User: How can a helical minibinder cover a site that mixes charged side chains, small nonpolar patches and exposed backbone? The target is a bacterial allophanate hydrolase.

Target sequence: MTAAQIPLAVVGAHLTGQPLNGQLQELHARLVRTCTTAPIYRLYALSGGSIPKPGLIRQGAGELGYAIELEVWEMSPAGFGLFVAQIPSPLGIGTLILEDGTAVKGFLCEPFALVSALDISHLGGWRAYVASLKPP

Starting binder: SLVDMPEILEAKEIVLDFARNNPDIADAIRVLKIFLKNLEINRGKADEEDKKKIEAVQAELRAELAKLEALQ

Computed backbone of the complex, before any changes:
Amino acid sequence: MTAAQIPLAVVGAHLTGQPLNGQLQELHARLVRTCTTAPIYRLYALSGGSIPKPGLIRQGAGELGYAIELEVWEMSPAGFGLFVAQIPSPLGIGTLILEDGTAVKGFLCEPFALVSALDISHLGGWRAYVASLKPP
Amino acid sequence: SLVDMPEILEAKEIVLDFARNNPDIADAIRVLKIFLKNLEINRGKADEEDKKKIEAVQAELRAELAKLEALQ
Repeated sequence: MTAAQIPLAVVGAHLTGQPLNGQLQELHARLVRTCTTAPIYRLYALSGGSIPKPGLIRQGAGELGYAIELEVWEMSPAGFGLFVAQIPSPLGIGTLILEDGTAVKGFLCEPFALVSALDISHLGGWRAYVASLKPP
Repeated sequence: SLVDMPEILEAKEIVLDFARNNPDIADAIRVLKIFLKNLEINRGKADEEDKKKIEAVQAELRAELAKLEALQ
């Protein structure tokens, strides 16, 4: 029998090929799905820090939202606890609704950090935004 | 309308450049598909003038997507 695994959605620096993906590898997490959120989110580029970070925010009823690129990684309960314990402000873990309507735990952002953040939702995901920062 | 066409047009250029220059074909295809998904959502909320503009953007992105899918 396989040990119970906890799925976690990531939207930015932990995506495959991004600077913090190694944190998932160190926990022996497994990539199990690539998809988008339901079209009820906005994505921001947060200011500050040595590594650029995205902030994902769920929109209220009647507000314009986007489907945002994500990966679902699964890990042991112990790995999940260690990973979540190290998440810095203004990021946290909440419940995300995926494109097929299922719910999964994933990164969300506290609203106070958005005051100086750039809305990048129209690009559909963090990887397109990071690519836009490279000189031609 | 409820959409920002200048923002959509700018994002189109960024996404096309990313897809055309990305050596990872599967990654380029994924990004194009996500952008197309969001364009369809935006089209559903746009006025008739902007719907036509969005449809033109979708056609351009679908042409690029078809080129990349043929390479797989």

Reply: It has to fit the nonpolar patches while giving partners to the polar groups it shields from water. Every structure and binding effect discussed here is inferred by computation, not observed. Each candidate carries one swap and is compared with the reference, the best design so far.

User: Binder D27, in helix 2, forms a salt bridge with target R127 and lies near the like-charged target E69. What does D27→G do?

Reply: It ranks about the same, so the reference stays. Glycine makes no lasting target contact. Losing the attraction and the repulsion together may roughly cancel out.

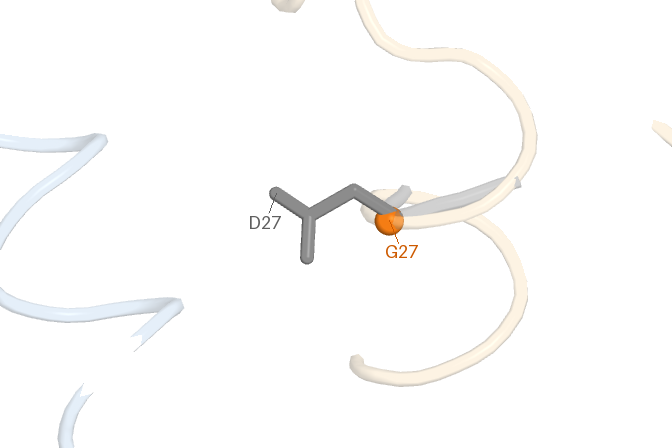
D27→G with the old binder laid onto the new pose, old residue gray and new orange; target residues, blue in close-ups, are too distant to appear. Each close-up shows one of several predicted models, with close polar atoms joined by dashes; the text follows the consensus of the predictions, so the two can differ.

User: What about a ring beside target R127, with D27→Y?

Reply: That ranks far worse, and the binder cannot be placed reliably. The bulky, rigid ring may not fit there.

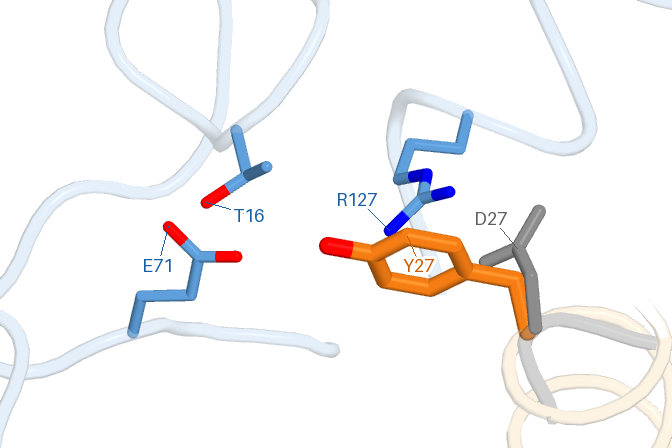
D27→Y laid onto the reference pose, with target T16, E71 and R127.

User: Binder N38, in helix 2, rests against target Y66 and A67 and hydrogen-bonds to the A67 backbone. How does N38→D fare?

Reply: It comes out far behind in the prediction, with no dependable binding arrangement. Aspartate has nearly the same shape, but it is charged and cannot donate a hydrogen bond, which suggests that the amide matters.

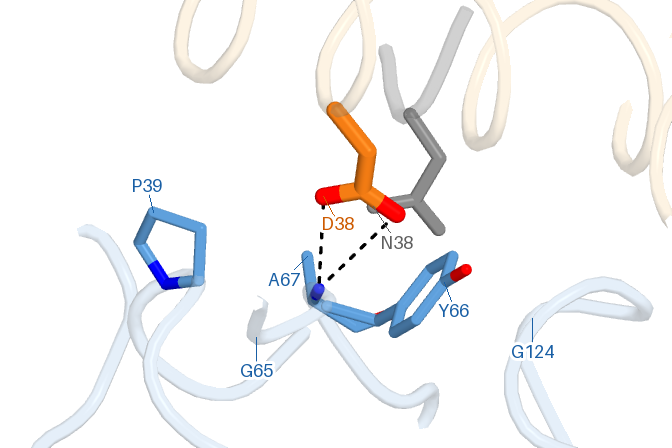
N38→D with target P39, G65, Y66, A67 and G124.

User: In helix 1, binder F18 touches target A131. What happens with F18→L?

Reply: The candidate ranks about level and is not kept. Leucine meets target A131 and S132, so a smaller hydrophobic side chain seems able to stand in.

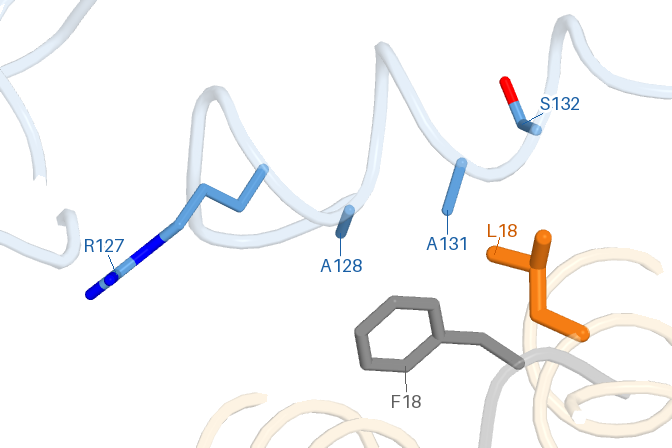
F18→L with target R127, A128, A131 and S132.

User: And N38→L, where the binder's amide meets the target A67 backbone?

Reply: This swap is expected to hurt greatly, and the binder's position becomes uncertain. Leucine is similar in size and uncharged, but it probably leaves that backbone without a partner.

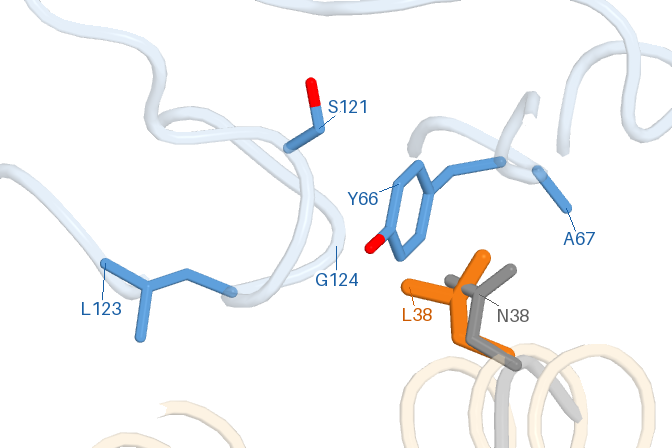
N38→L laid onto the reference pose, with target Y66, A67 and L123.

User: How about N38→F, at the same contact with target Y66 and A67?

Reply: It also ranks far worse, with no trustworthy placement. Phenylalanine cannot replace the hydrogen bond and may crowd the site.

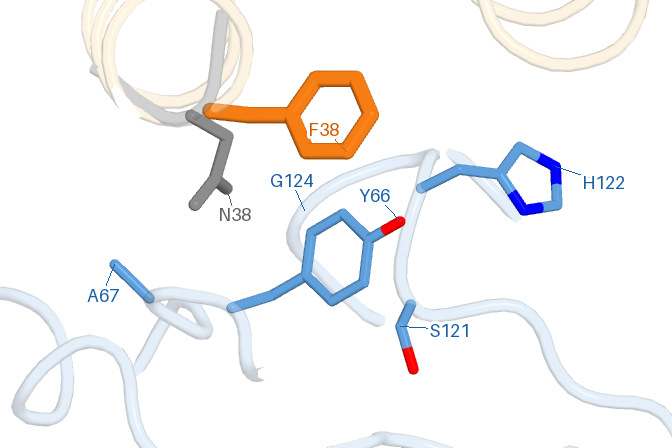
N38→F laid onto the reference pose, with target Y66, A67 and H122.

User: Binder E7, in helix 1, lies against target H122 and hydrogen-bonds to it. What does E7→K do?

Reply: It ranks better and becomes the reference. Lysine stays against target H122 and hydrogen-bonds to the backbone of target D119, while binder R30 loses its salt bridge with target E69. A long, positive side chain may suit the surroundings of the acidic D119 better than glutamate does.

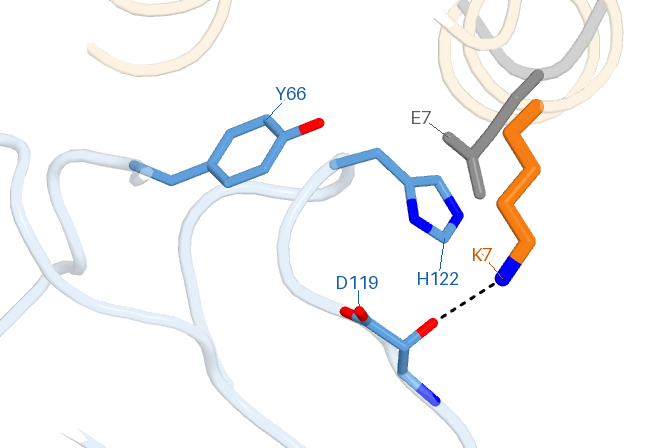
E7→K with target Y66, D119 and H122.

User: Binder N38 still bonds to the target A67 backbone. What about N38→I?

Reply: The candidate falls far behind, and the prediction settles on no clear arrangement. As with the other swaps here, the missing amide is the likely cause.

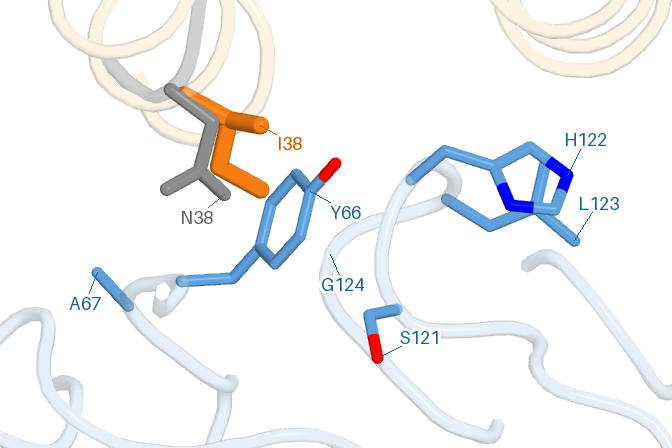
N38→I laid onto the reference pose, with target Y66, A67 and G124.

User: What if the binder's ring against target A131 grows, with F18→W?

Reply: That ranks far worse. Tryptophan still touches A131, and binder R30 regains its salt bridge with target E69, so the contacts do not explain the drop. The larger ring may be hard to accommodate.

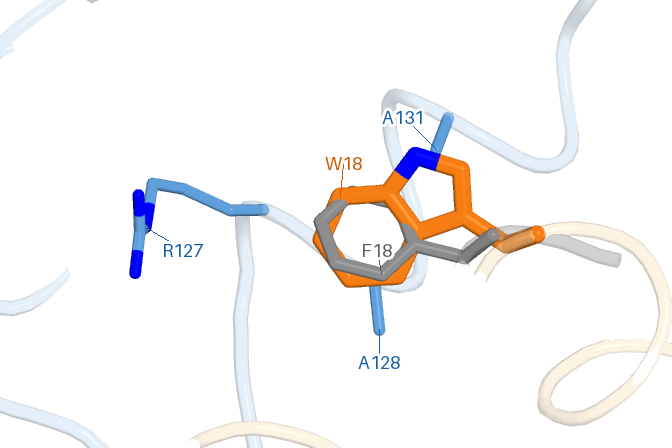
F18→W with target R127, A128 and A131.

User: Binder L9, in helix 1, has no consistent target contact. How does L9→Y fare?

Reply: It comes out ahead and is carried forward with K7. Tyrosine has no consistent contact either, but binder F18 now reaches target A128. The effect may be indirect, perhaps through how helix 1 sits.

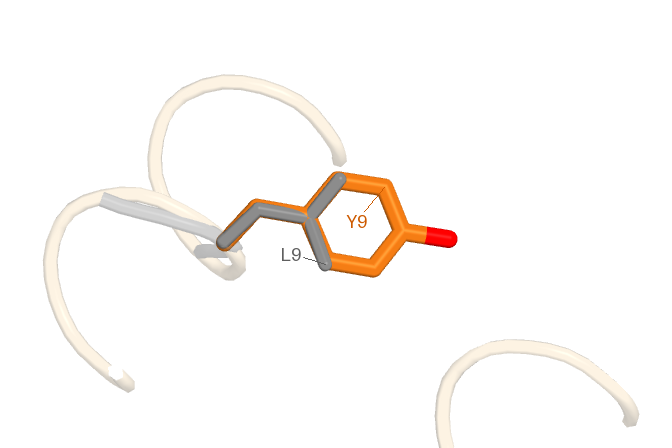
L9→Y, with no target residue near enough to draw.

User: Binder P23 sits in a loop, with no regular target partner. What about P23→K?

Reply: It is expected to make little difference, so proline stays. Lysine does not engage the target either, which probably explains the tie.

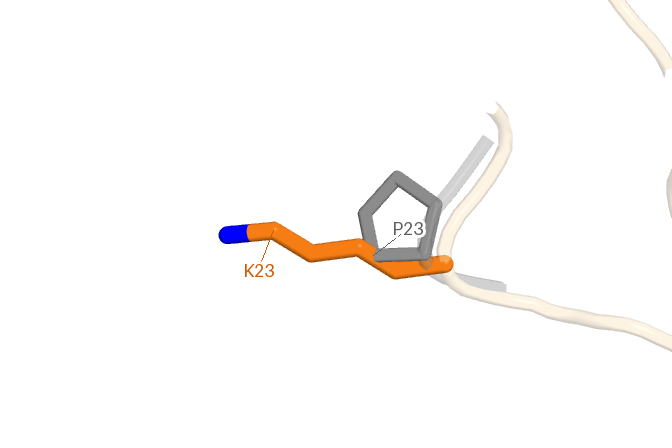
P23→K, with no target residue in drawing range.

User: In this reference, binder R30 in helix 2 touches target T34, again pairs with target E69, and lies near the positive target R127. What does R30→E do?

Reply: Reversing the charge is expected to hurt badly, and no reliable complex emerges. Repulsion from E69 may outweigh any attraction to R127, and the shorter side chain may miss T34.

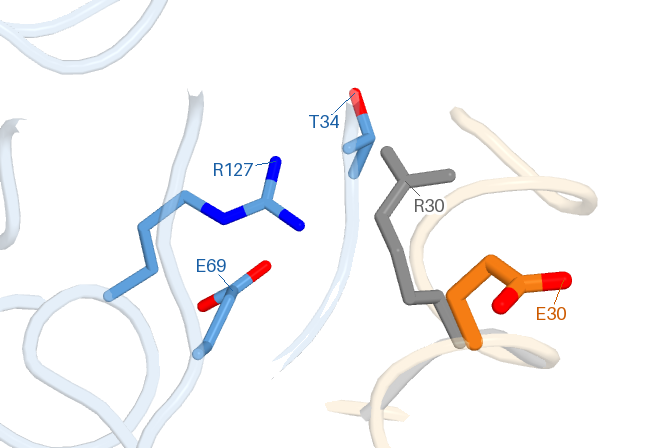
R30→E laid onto the reference pose, with target T34, E69 and R127.

User: Binder D27 still has its salt bridge with target R127. What happens with D27→Q?

Reply: It ranks better and joins K7 and Y9 in the reference. Glutamine lies against R127, binder I14 gains contact with target A128, and binder R30 is no longer close to R127's like charge. Those adjustments plausibly outweigh the lost salt bridge.

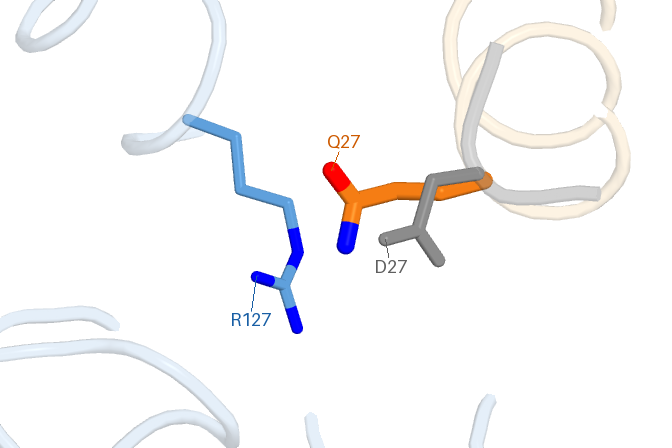
D27→Q with target R127.

User: Binder V15, in helix 1, only grazes target L123 and A128. And V15→I?

Reply: The ranking is essentially unchanged, and valine stays. Isoleucine makes fuller contact with L123, apparently adding too little to matter.

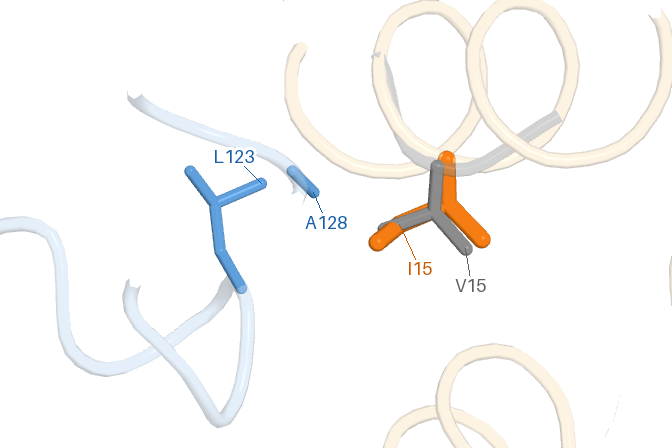
V15→I with target L123 and A128.

User: Binder F18 now covers target R127, A128 and A131. How does F18→S fare?

Reply: It ranks worse. Serine only brushes A131, binder I14 loses target A128, and binder Q27 loses target R127. Binder V31 picks up A128, and binder R30 pairs with target E69 but nears R127 again. Serine is probably too small and polar to cover this patch.

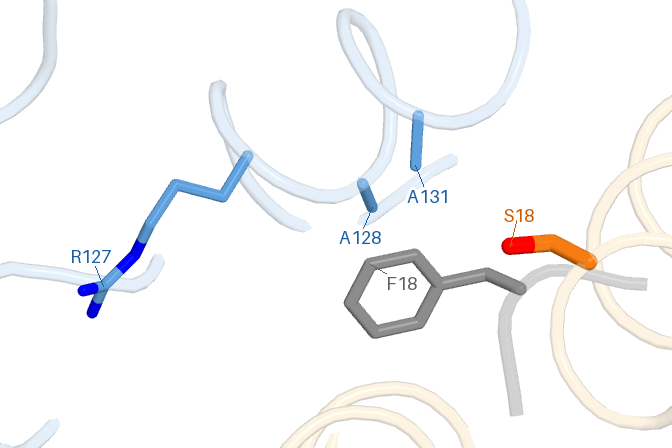
F18→S with target R127, A128 and A131.

User: What about F18→H, over those same target residues?

Reply: Histidine comes out behind. It keeps only target A131, and binder I14 loses target A128. A smaller, more polar ring seems a poorer match for the alanine methyl groups.

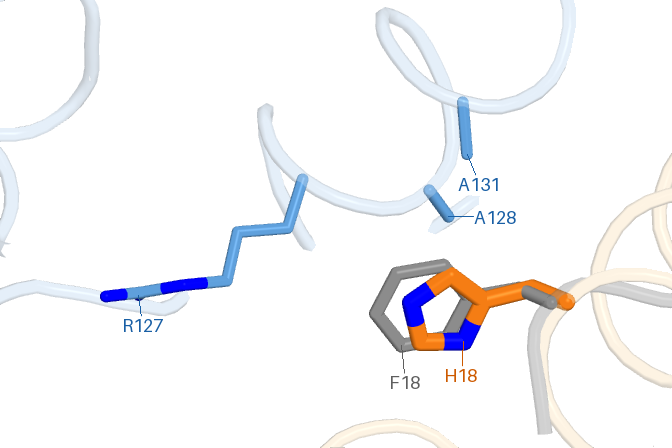
F18→H with target R127, A128 and A131.

User: Which design ranks best overall?

Reply: The one combining E7→K, L9→Y and D27→Q. It ranks far better than the start, and its interface is predicted with confidence.

Final binder: SLVDMPKIYEAKEIVLDFARNNPDIAQAIRVLKIFLKNLEINRGKADEEDKKKIEAVQAELRAELAKLEALQ

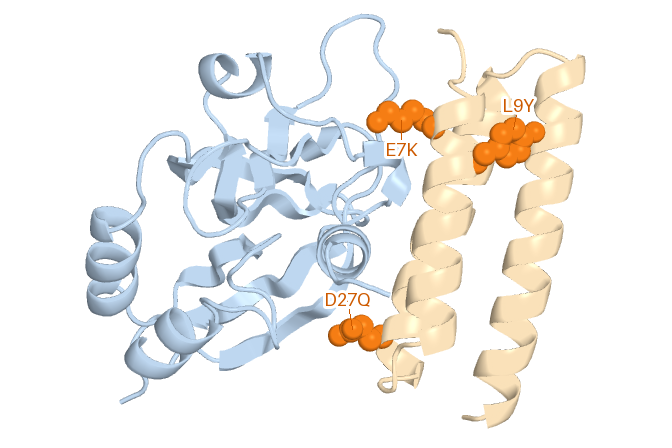
The final complex, with the target pale blue, the binder pale orange and the side chains that differ from the start as orange spheres.

User: So what does this target want from a binder?

Reply: The predictions favor asparagine at binder position 38, hydrogen-bonded to the target A67 backbone. At 18 they favor a medium-sized hydrophobic side chain against the target helix carrying A131: phenylalanine, with leucine level in the starting design. They prefer lysine at 7 beside target H122, although its bond to target D119 is absent from the final model. They also favor glutamine at 27 against target R127, arginine at 30 against target T34, and tyrosine at 9, off the interface.

Other modelled contacts are untested by swaps. Binder A11 and F35 meet target H122, binder I14 covers target L123, A128 and S132, and binder I34 lies against target T36, E69 and G124. Binder K37 forms a salt bridge with target E99, while binder I41 and K45 touch target P39 and L64, respectively.

On the binder, the predictions argue against acidic or hydrophobic replacements at 38, glutamate at 30, tyrosine at 27, and an oversized or polar side chain at 18.